# Mutating a minibinder against the flagellar export chaperone FliS

The target was the flagellar export chaperone FliS from Oscillospiraceae.

Target sequence: MADNNNLIMQYQEQSILTMSRGELLVKLYDELLKSLRYASILFGQEQMEGAKKYTAKAKDIVNYLFAILDDRYSISASLKQIYSRILGQIIKANVSGDPAVLNEVISAVQELRTAWATAEKATRMQNGAGGKQQAAL

Starting binder sequence: DIESLADELLAEISEMEDARKDPKVRKEIAKNKPYIRKWLKEDKKELEKELKKEKSFTGKVSLISLIILVIVLLILLEFIEKEVKEDEQ

Modelled complex:
């Protein structure tokens, strides 16, 4: 069987950041959620210029998530489809000013964040002595 | 139904993390690894099949989240096998 475990560990070890690859991903999802929520609030207050600041940040984060996808993983093609749809909904929200357009996107990002946080916890909390794990058990 | 499956997968992940702390339970899981891996791979295949049929955005997101959780279980199973091999040295 392809070693999804080995590929994930190698990907994390190839990171240029001292923070684990999974921690960075979860943090990016958290920043995305924050940006979408601020934009939604500002659209609801009809503050379109303020909202556009946060949708621009959200678009940048989604584009980065697009760029770091590893095509070797089985879910990467489907994640590209999801990210593409999120970008489309952000654009739709900018045109309409309708915060409700963002609600489905916020829910989707929250759900994916939960899954990625679970994955980060599992890879960080691997058992073992010393240098085989990056987080304590 | 989908919410129920997500809760079950999260509970199984938590149970596997707890089981890793007990060398005796780790060994029992590793003994059954071929059967557990087969079941998880079958679940993953079925979820991928449903994902191809799913047309709604929210449905696709939920199915992808479930697939990620099944992948986490497959990863934990590999860690458990490695830990059992280390215990035997």
């Amino acid at each position: 069987m392809a070693d999804n475990n080995n590929l994930i560990m190698q990907y994390q070890e190839q990171s240029i950041l001292t923070m684990s690859r999974g921690e960075l991903l979860v943090k990016l999802y958290d920043e995305l959620l924050k940006s979408l929520r601020y934009a939604s609030i500002l659209f609801g207050q009809e503050q379109m210029e303020g909202a556009k600041k946060y949708t621009a940040k959200a678009k940048d984060i989604v584009n980065y998530l697009f760029a770091i996808l590893d095509d070797r993983y089985s879910i990467s093609a489907s994640l590209k489809q999801i990210y593409s749809r999120i970008l489309g909904q952000i654009i739709k929200a900018n045109v309409s000013g309708d915060p409700a357009v963002l609600n489905e996107v916020i829910s989707a990002v929250q759900e994916l964040r939960t899954a990625w946080a679970t994955a980060e916890k599992a890879t960080r909390m691997q058992n073992g002595a010393g240098g085989k794990q990056q987080a304590a058990l | 139904d989908i919410e129920s499956l997500a809760d079950e997968l999260l509970a199984e992940i938590s149970e596997m993390e707890d089981a890793r702390k007990d060398p005796k339970v780790r060994k029992e899981i590793a003994k059954n690894k071929p059967y557990i891996r087969k079941w998880l791979k079958e679940d993953k295949k079925e979820l991928e099949k449903e994902l191809k049929k799913e047309k709604s955005f929210t449905g696709k997101v939920s199915l992808i989240s479930l697939i990620i959780l099944v992948i986490v279980l497959l990863i934990l199973l590999e860690f458990i096998e490695k830990e059992v091999k280390e215990d035997e040295q």

Every structure and effect described here came from computational prediction rather than measurement.

## Trial 1: D43A and S65A

Two polar binder residues became alanine: D43 in helix 2, which had no lasting target contact, and S65 in helix 3, which rested against target E111. The pair was predicted to weaken binding greatly, and the starting design remained the parent. The mutant could not be placed reliably on FliS, so contacts offered no explanation.

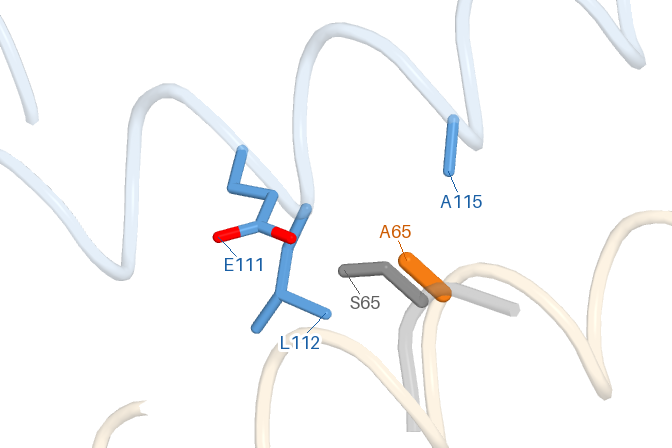
S65A beside target E111, L112 and A115, with the old side chain gray, the new one orange and target residues blue. In every panel, a dashed line is a polar contact in that particular model; a bond that most other predictions lack is treated as absent in the text.

## Trial 2: F79E

F79, late in helix 3, lay against target T123 and Q126. Replacing it with glutamate was predicted to strengthen binding, and the mutant became the parent. E79 left T123 but stayed against Q126 and formed a hydrogen bond with it. This polar edge of the site may have suited a polar side chain better than an aromatic ring.

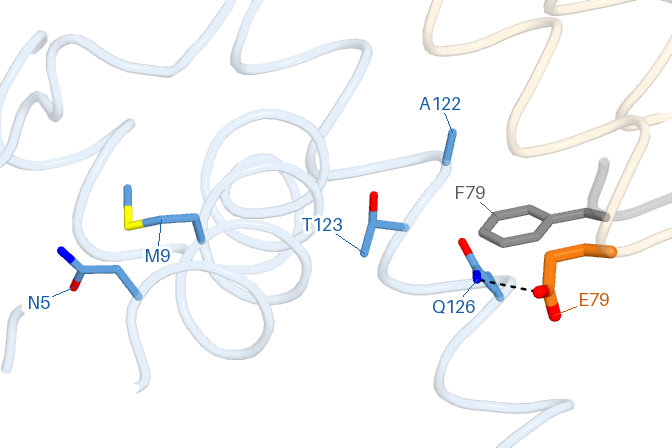
F79E with target A122, T123 and Q126.

## Trial 3: E17M and V72A

E17 in helix 1, touching target M125, became methionine, while V72 in helix 3, touching target A119, became alanine. Predicted binding strengthened, and both mutations were kept. M17 reached target K121 and A122 as well as M125, and A72 still met A119. Methionine's flexible, nonpolar chain plausibly covered this surface better, although neither mutation was tested alone.

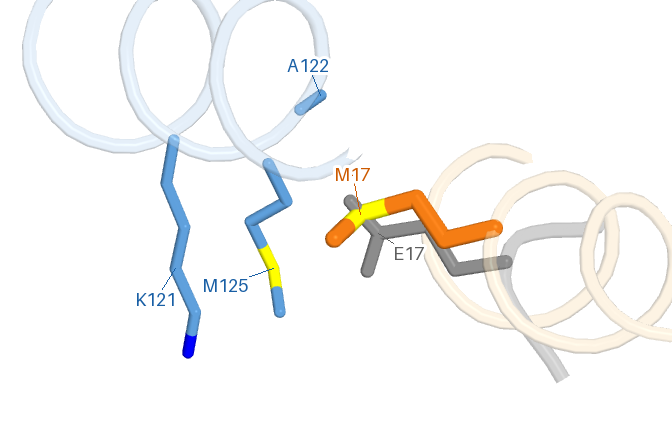
E17M with target K121, A122 and M125.

## Trial 4: K49R

Arginine replaced K49, a helix 2 residue with no persistent contact to FliS. Predicted binding was essentially unchanged, so the parent stayed. R49 kept the positive charge and likewise stood clear of the target. Elsewhere, binder E48 met target S74, while binder M17 lost target M125.

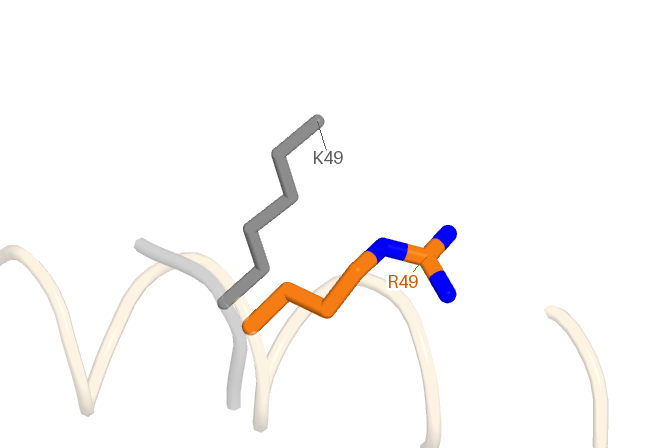
K49R, with no target residue near enough to draw.

## Trial 5: P23K, K24E, I71Q and D87E

The mutations fell at P23 and K24 in helix 2 and at I71 and D87 in helix 3, none of which consistently touched FliS. Together they were predicted to strengthen binding, and all four were carried forward.

Only Q71 gained a partner, target L137. Binder E48 also settled against target S74, while binder M17 and I64 lost target M125 and I82, respectively. The glutamine contact may have helped, but so might removing a proline, which often disturbs a helix.

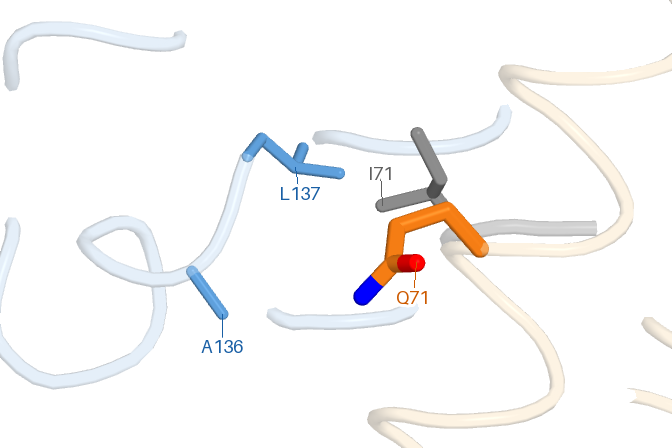
I71Q with target A136 and L137.

## Trial 6: I13R, I64V, S65N and E79A

Before these mutations, I13 in helix 1 touched target T118, and I64 in helix 3 sat among target I75, S78, L79 and L112. Binder S65 only grazed target E111, L112 and A115, and E79 no longer had a stable partner. The set was predicted to weaken binding and was dropped.

R13 scarcely reached T118, and V64 lost S78 and L112 while gaining target I82. N65 formed a hydrogen bond with E111, and A79 met target M125 and Q126. Poorer nonpolar packing at the two former isoleucines may have outweighed these gains.

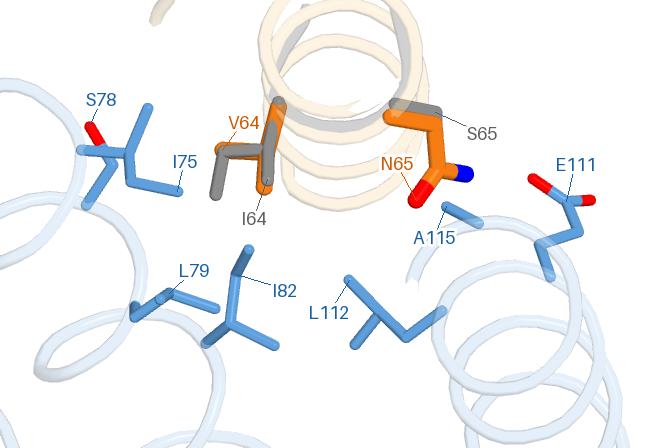
I64V and S65N with target I75, S78, L79, I82, E111 and L112.

## Trial 7: K27R and E79N

K27 in helix 2 became arginine and E79 became asparagine; neither had held a target contact in the parent. The prediction showed little change in binding, and the parent was retained. N79 formed a hydrogen bond to the backbone of target T123 without evident benefit. Position 79 apparently did not require a negative charge.

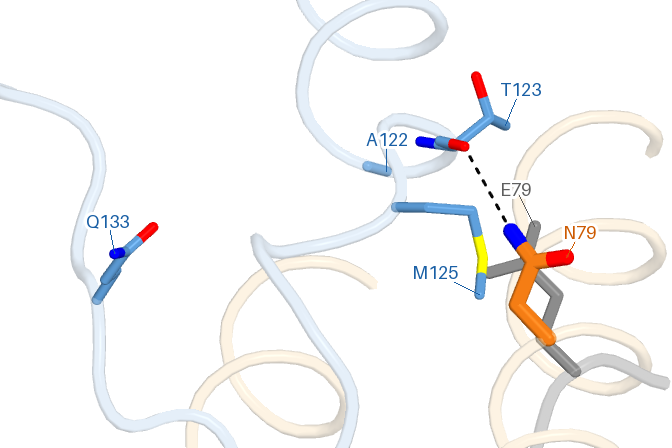
E79N with target A122, T123, M125 and Q133.

## Trial 8: S65A

Binder S65, in light contact with target E111, L112 and A115, was changed to alanine on its own. Predicted binding held about level, and the mutation was not kept. A65 brushed the same residues, suggesting that the hydroxyl was dispensable. The loss in trial 1 may therefore have involved D43A, although the parent had changed since then.

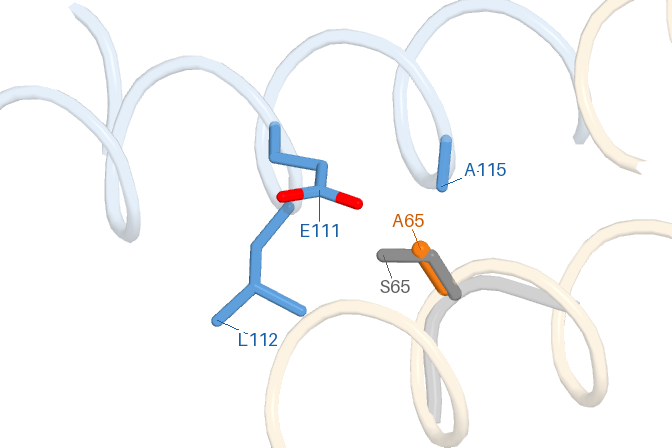
S65A with target E111, L112 and A115.

## Trial 9: L10R, I13V, I64N and Q71H

This trial altered binder L10 and I13, both on target T118; I64, among target I75, S78, L79 and L112; and Q71, on target L137. Binding was predicted to weaken, and the parent stood.

V13 and H71 kept their partners, but R10 left T118 and only skimmed target T114. N64 formed a hydrogen bond with S78 and touched target I82, giving up its former hydrophobic neighbors. A polar amide probably suited this greasy patch poorly, though its effect was not isolated.

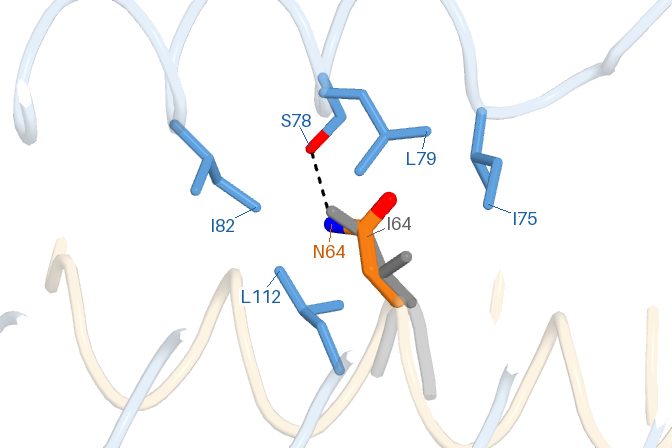
I64N with target I75, S78, L79, I82 and L112.

## Trial 10: L51Q and F57T

L51 in helix 2, resting on target S78, became glutamine. F57 in helix 3, spanning target I82, R85, E104, V105 and A108, became threonine. The pair was predicted to weaken binding and was discarded.

Q51 formed a hydrogen bond with S78, but T57 reached only R85, and binder K60 came close to that same positive charge. Losing the ring's broad coverage was a likely cost, perhaps compounded by repulsion.

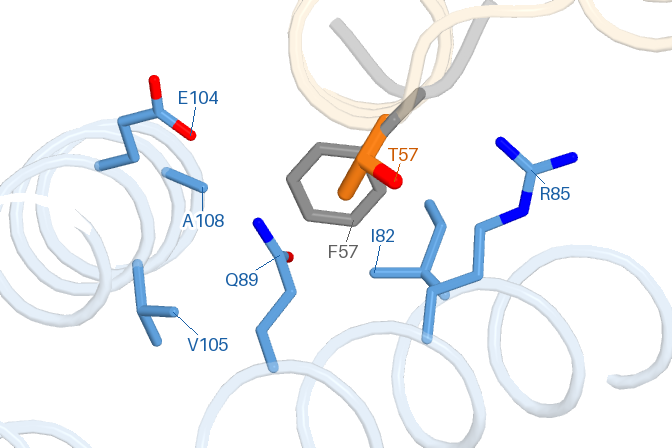
F57T with target I82, R85, E104, V105 and A108.

## Trial 11: D7N and S65A

D7 in helix 1, without a regular target partner, became asparagine, and S65, grazing target E111, L112 and A115, again became alanine. Binding was predicted to stay much the same, and neither mutation was adopted. N7 remained off the interface and A65 kept the faint contacts, so neither the charge nor the hydroxyl seemed important.

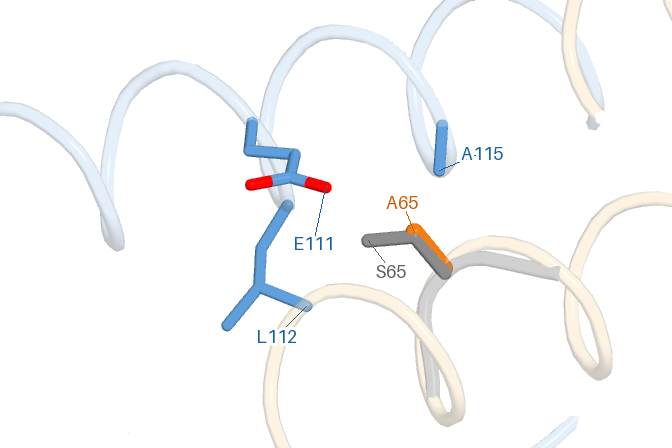
S65A near target E111, L112 and A115.

## Trial 12: F57N

Asparagine replaced binder F57, whose ring covered target I82, R85, E104, V105 and A108. This single mutation was predicted to weaken binding sharply and was rejected. N57 retained only R85, as threonine had. With no accompanying mutation, the loss traced to position 57, most likely because a small polar side chain could not bridge the two target helices.

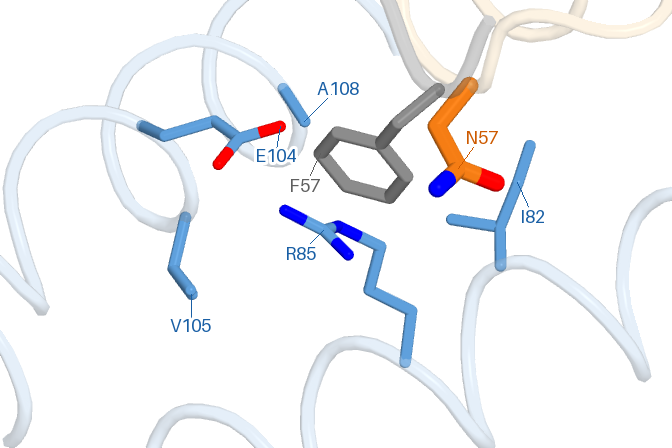
F57N with target I82, R85, E104, V105 and A108.

## Trial 13: E46V, S62V, I68F and I75K

Of the binder residues changed, E46 in helix 2 had no lasting target contact. In helix 3, S62 formed a hydrogen bond with target E111, I68 touched target I75, A115 and W116, and the binder's own I75 touched target T123 and A136. Predicted binding weakened greatly, leaving the parent in place.

V62 lost the hydrogen bond, K75 lost A136, and V46 stayed clear of FliS. F68 kept the same neighbors, though its ring may have crowded them. The damage could not be assigned to one mutation.

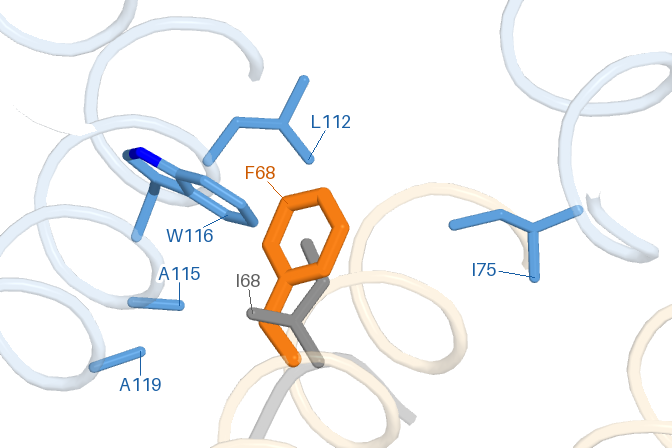
I68F with target I75, L112, A115, W116 and A119.

## Trial 14: I29V and I75T

Binder I29, in helix 2 and off the interface, became valine, while binder I75, against target T123 and A136, became threonine. No appreciable change in binding was predicted, and the parent was kept. T75 held only T123, like the lysine before it, so losing A136 was probably not the main problem in trial 13.

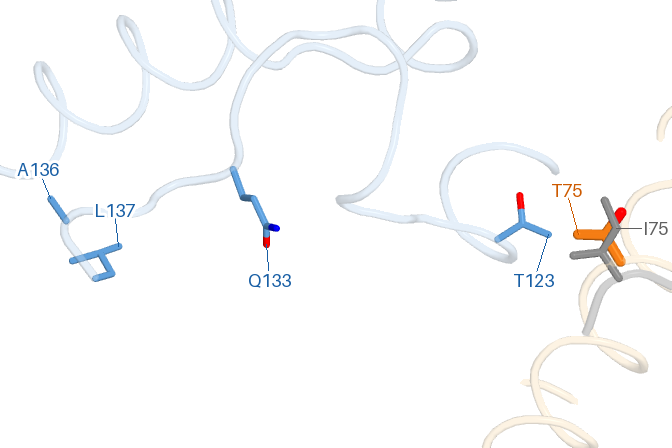
Binder I75T with target T123, Q133, A136 and L137.

## Trial 15: L10R, F57Y, S62L and L69G

In the parent, L10 touched target T118, F57 covered the patch around target I82 and A108, S62 formed its hydrogen bond with target E111, and L69 in helix 3 lay on target A115 and T118. Mutating all four was predicted to weaken binding, and the set was dropped.

Y57 preserved the ring's contacts and added a hydrogen bond to the I82 backbone, while R10 formed a salt bridge with E111. However, L62 could only lean on E111, and G69 lost contact with FliS. Glycine also tends to destabilize helices, so these costs plausibly exceeded the polar gains.

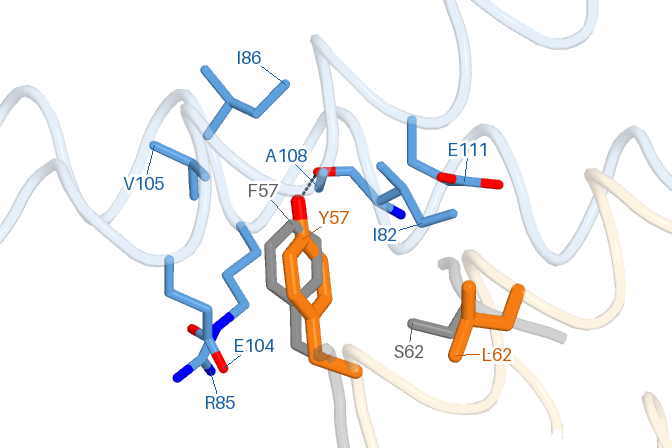
F57Y and S62L with target I82, R85, E104, V105, A108 and E111.

## Trial 16: M17I and V61W

Binder M17, on target K121 and A122, became isoleucine. V61 in helix 3, nestled among target I82, A108, E111 and L112, became tryptophan. Much weaker binding was predicted, and neither mutation was kept.

I17 retained only A122. W61 lost I82 and L112 and lay along target E104, S107, A108 and E111. It formed a hydrogen bond with E111, while binder S62 lost its own. Tryptophan was probably too large for the valine's recess, though M17I may have contributed.

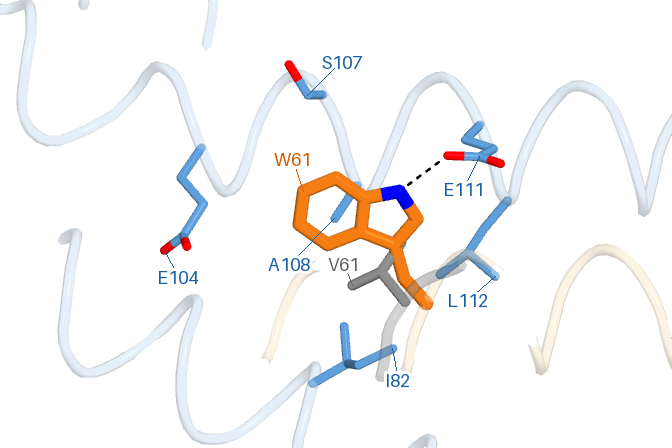
V61W with target I82, E104, S107, A108, E111 and L112.

## Trial 17: T58I

T58, early in helix 3 and against target E104, became isoleucine. The swap left predicted binding about the same and was not carried forward. I58 still touched only E104, suggesting that extra nonpolar bulk offered little beside this charged residue.

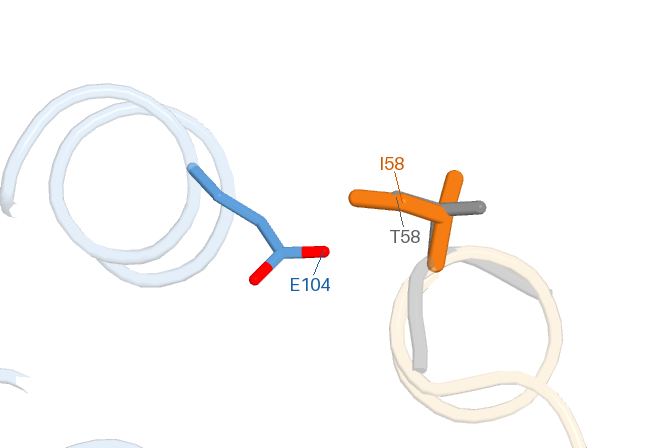
T58I with target E104.

## Trial 18: R20M, K60R, I68V and L69A

Before mutation, R20 in helix 1 brushed target A122, and K60 in helix 3 formed a hydrogen bond with target Q81 while touching I82. Binder I68 met target I75, A115 and W116, and L69 met target A115 and T118. The combination was predicted to weaken binding severely and was rejected.

M20 and A69 made no lasting contact, and R60 lost the hydrogen bond. V68 exchanged target I75 for L137. Shortening adjacent hydrophobic residues probably loosened the center of the interface, though the other mutations could also have mattered.

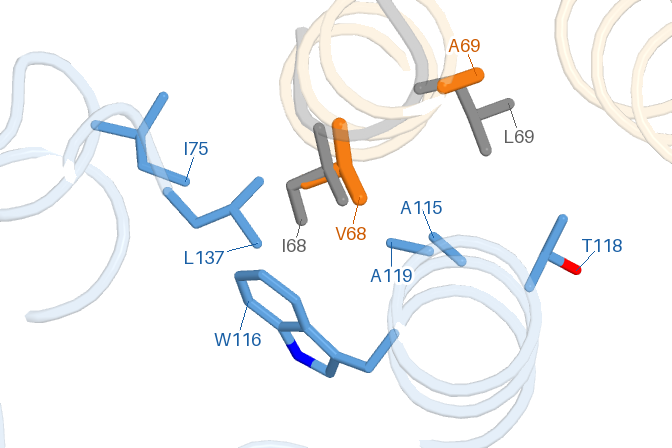
I68V and L69A with target I75, A115, W116, T118 and L137.

## The final design and what FliS wants

The best design came from trial 5 and carried E17M, P23K, K24E, I71Q, V72A, F79E and D87E. It was predicted to bind far more strongly than the start, with a confidently modelled interface.

Final binder sequence: DIESLADELLAEISEMMDARKDKEVRKEIAKNKPYIRKWLKEDKKELEKELKKEKSFTGKVSLISLIILVQALLILLEEIEKEVKEEEQ

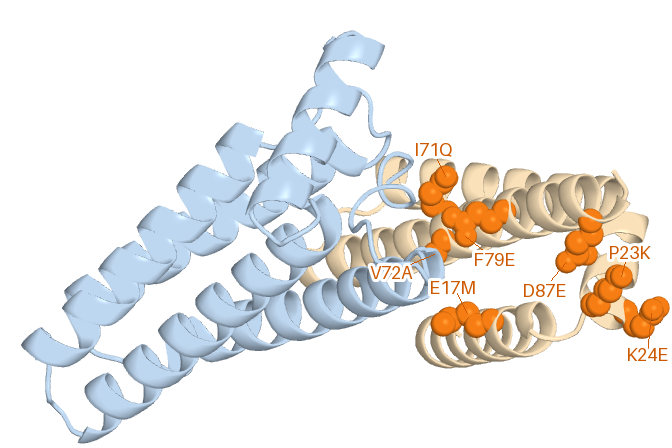
The final complex, with the target pale blue, the binder pale orange and side chains that differ from the start as orange spheres.

The predictions favored a hydrophobic face on binder helix 3, built from F57, V61, I64, I68 and L69. The clearest evidence was for a large ring at 57, bridging the target helices that carry I82 and A108. Combined mutations suggested a compact nonpolar residue at 61 and full-sized aliphatic side chains at 64, 68 and 69, flanked by hydrogen bonds from K60 to target Q81 and from S62 to target E111.

Around that core, the favored design had nonpolar residues at binder positions 10, 13 and 17, facing target T118 to A122, and polar ones at 71 and 79. Binder positions 49, 58, 65 and 75 tolerated some substitution.

The predictions argued against small polar residues at 57 and, less directly, against bulk at 61, an amide at 64 or truncation at 69. New hydrogen bonds and a salt bridge did not rescue designs that had also lost hydrophobic packing.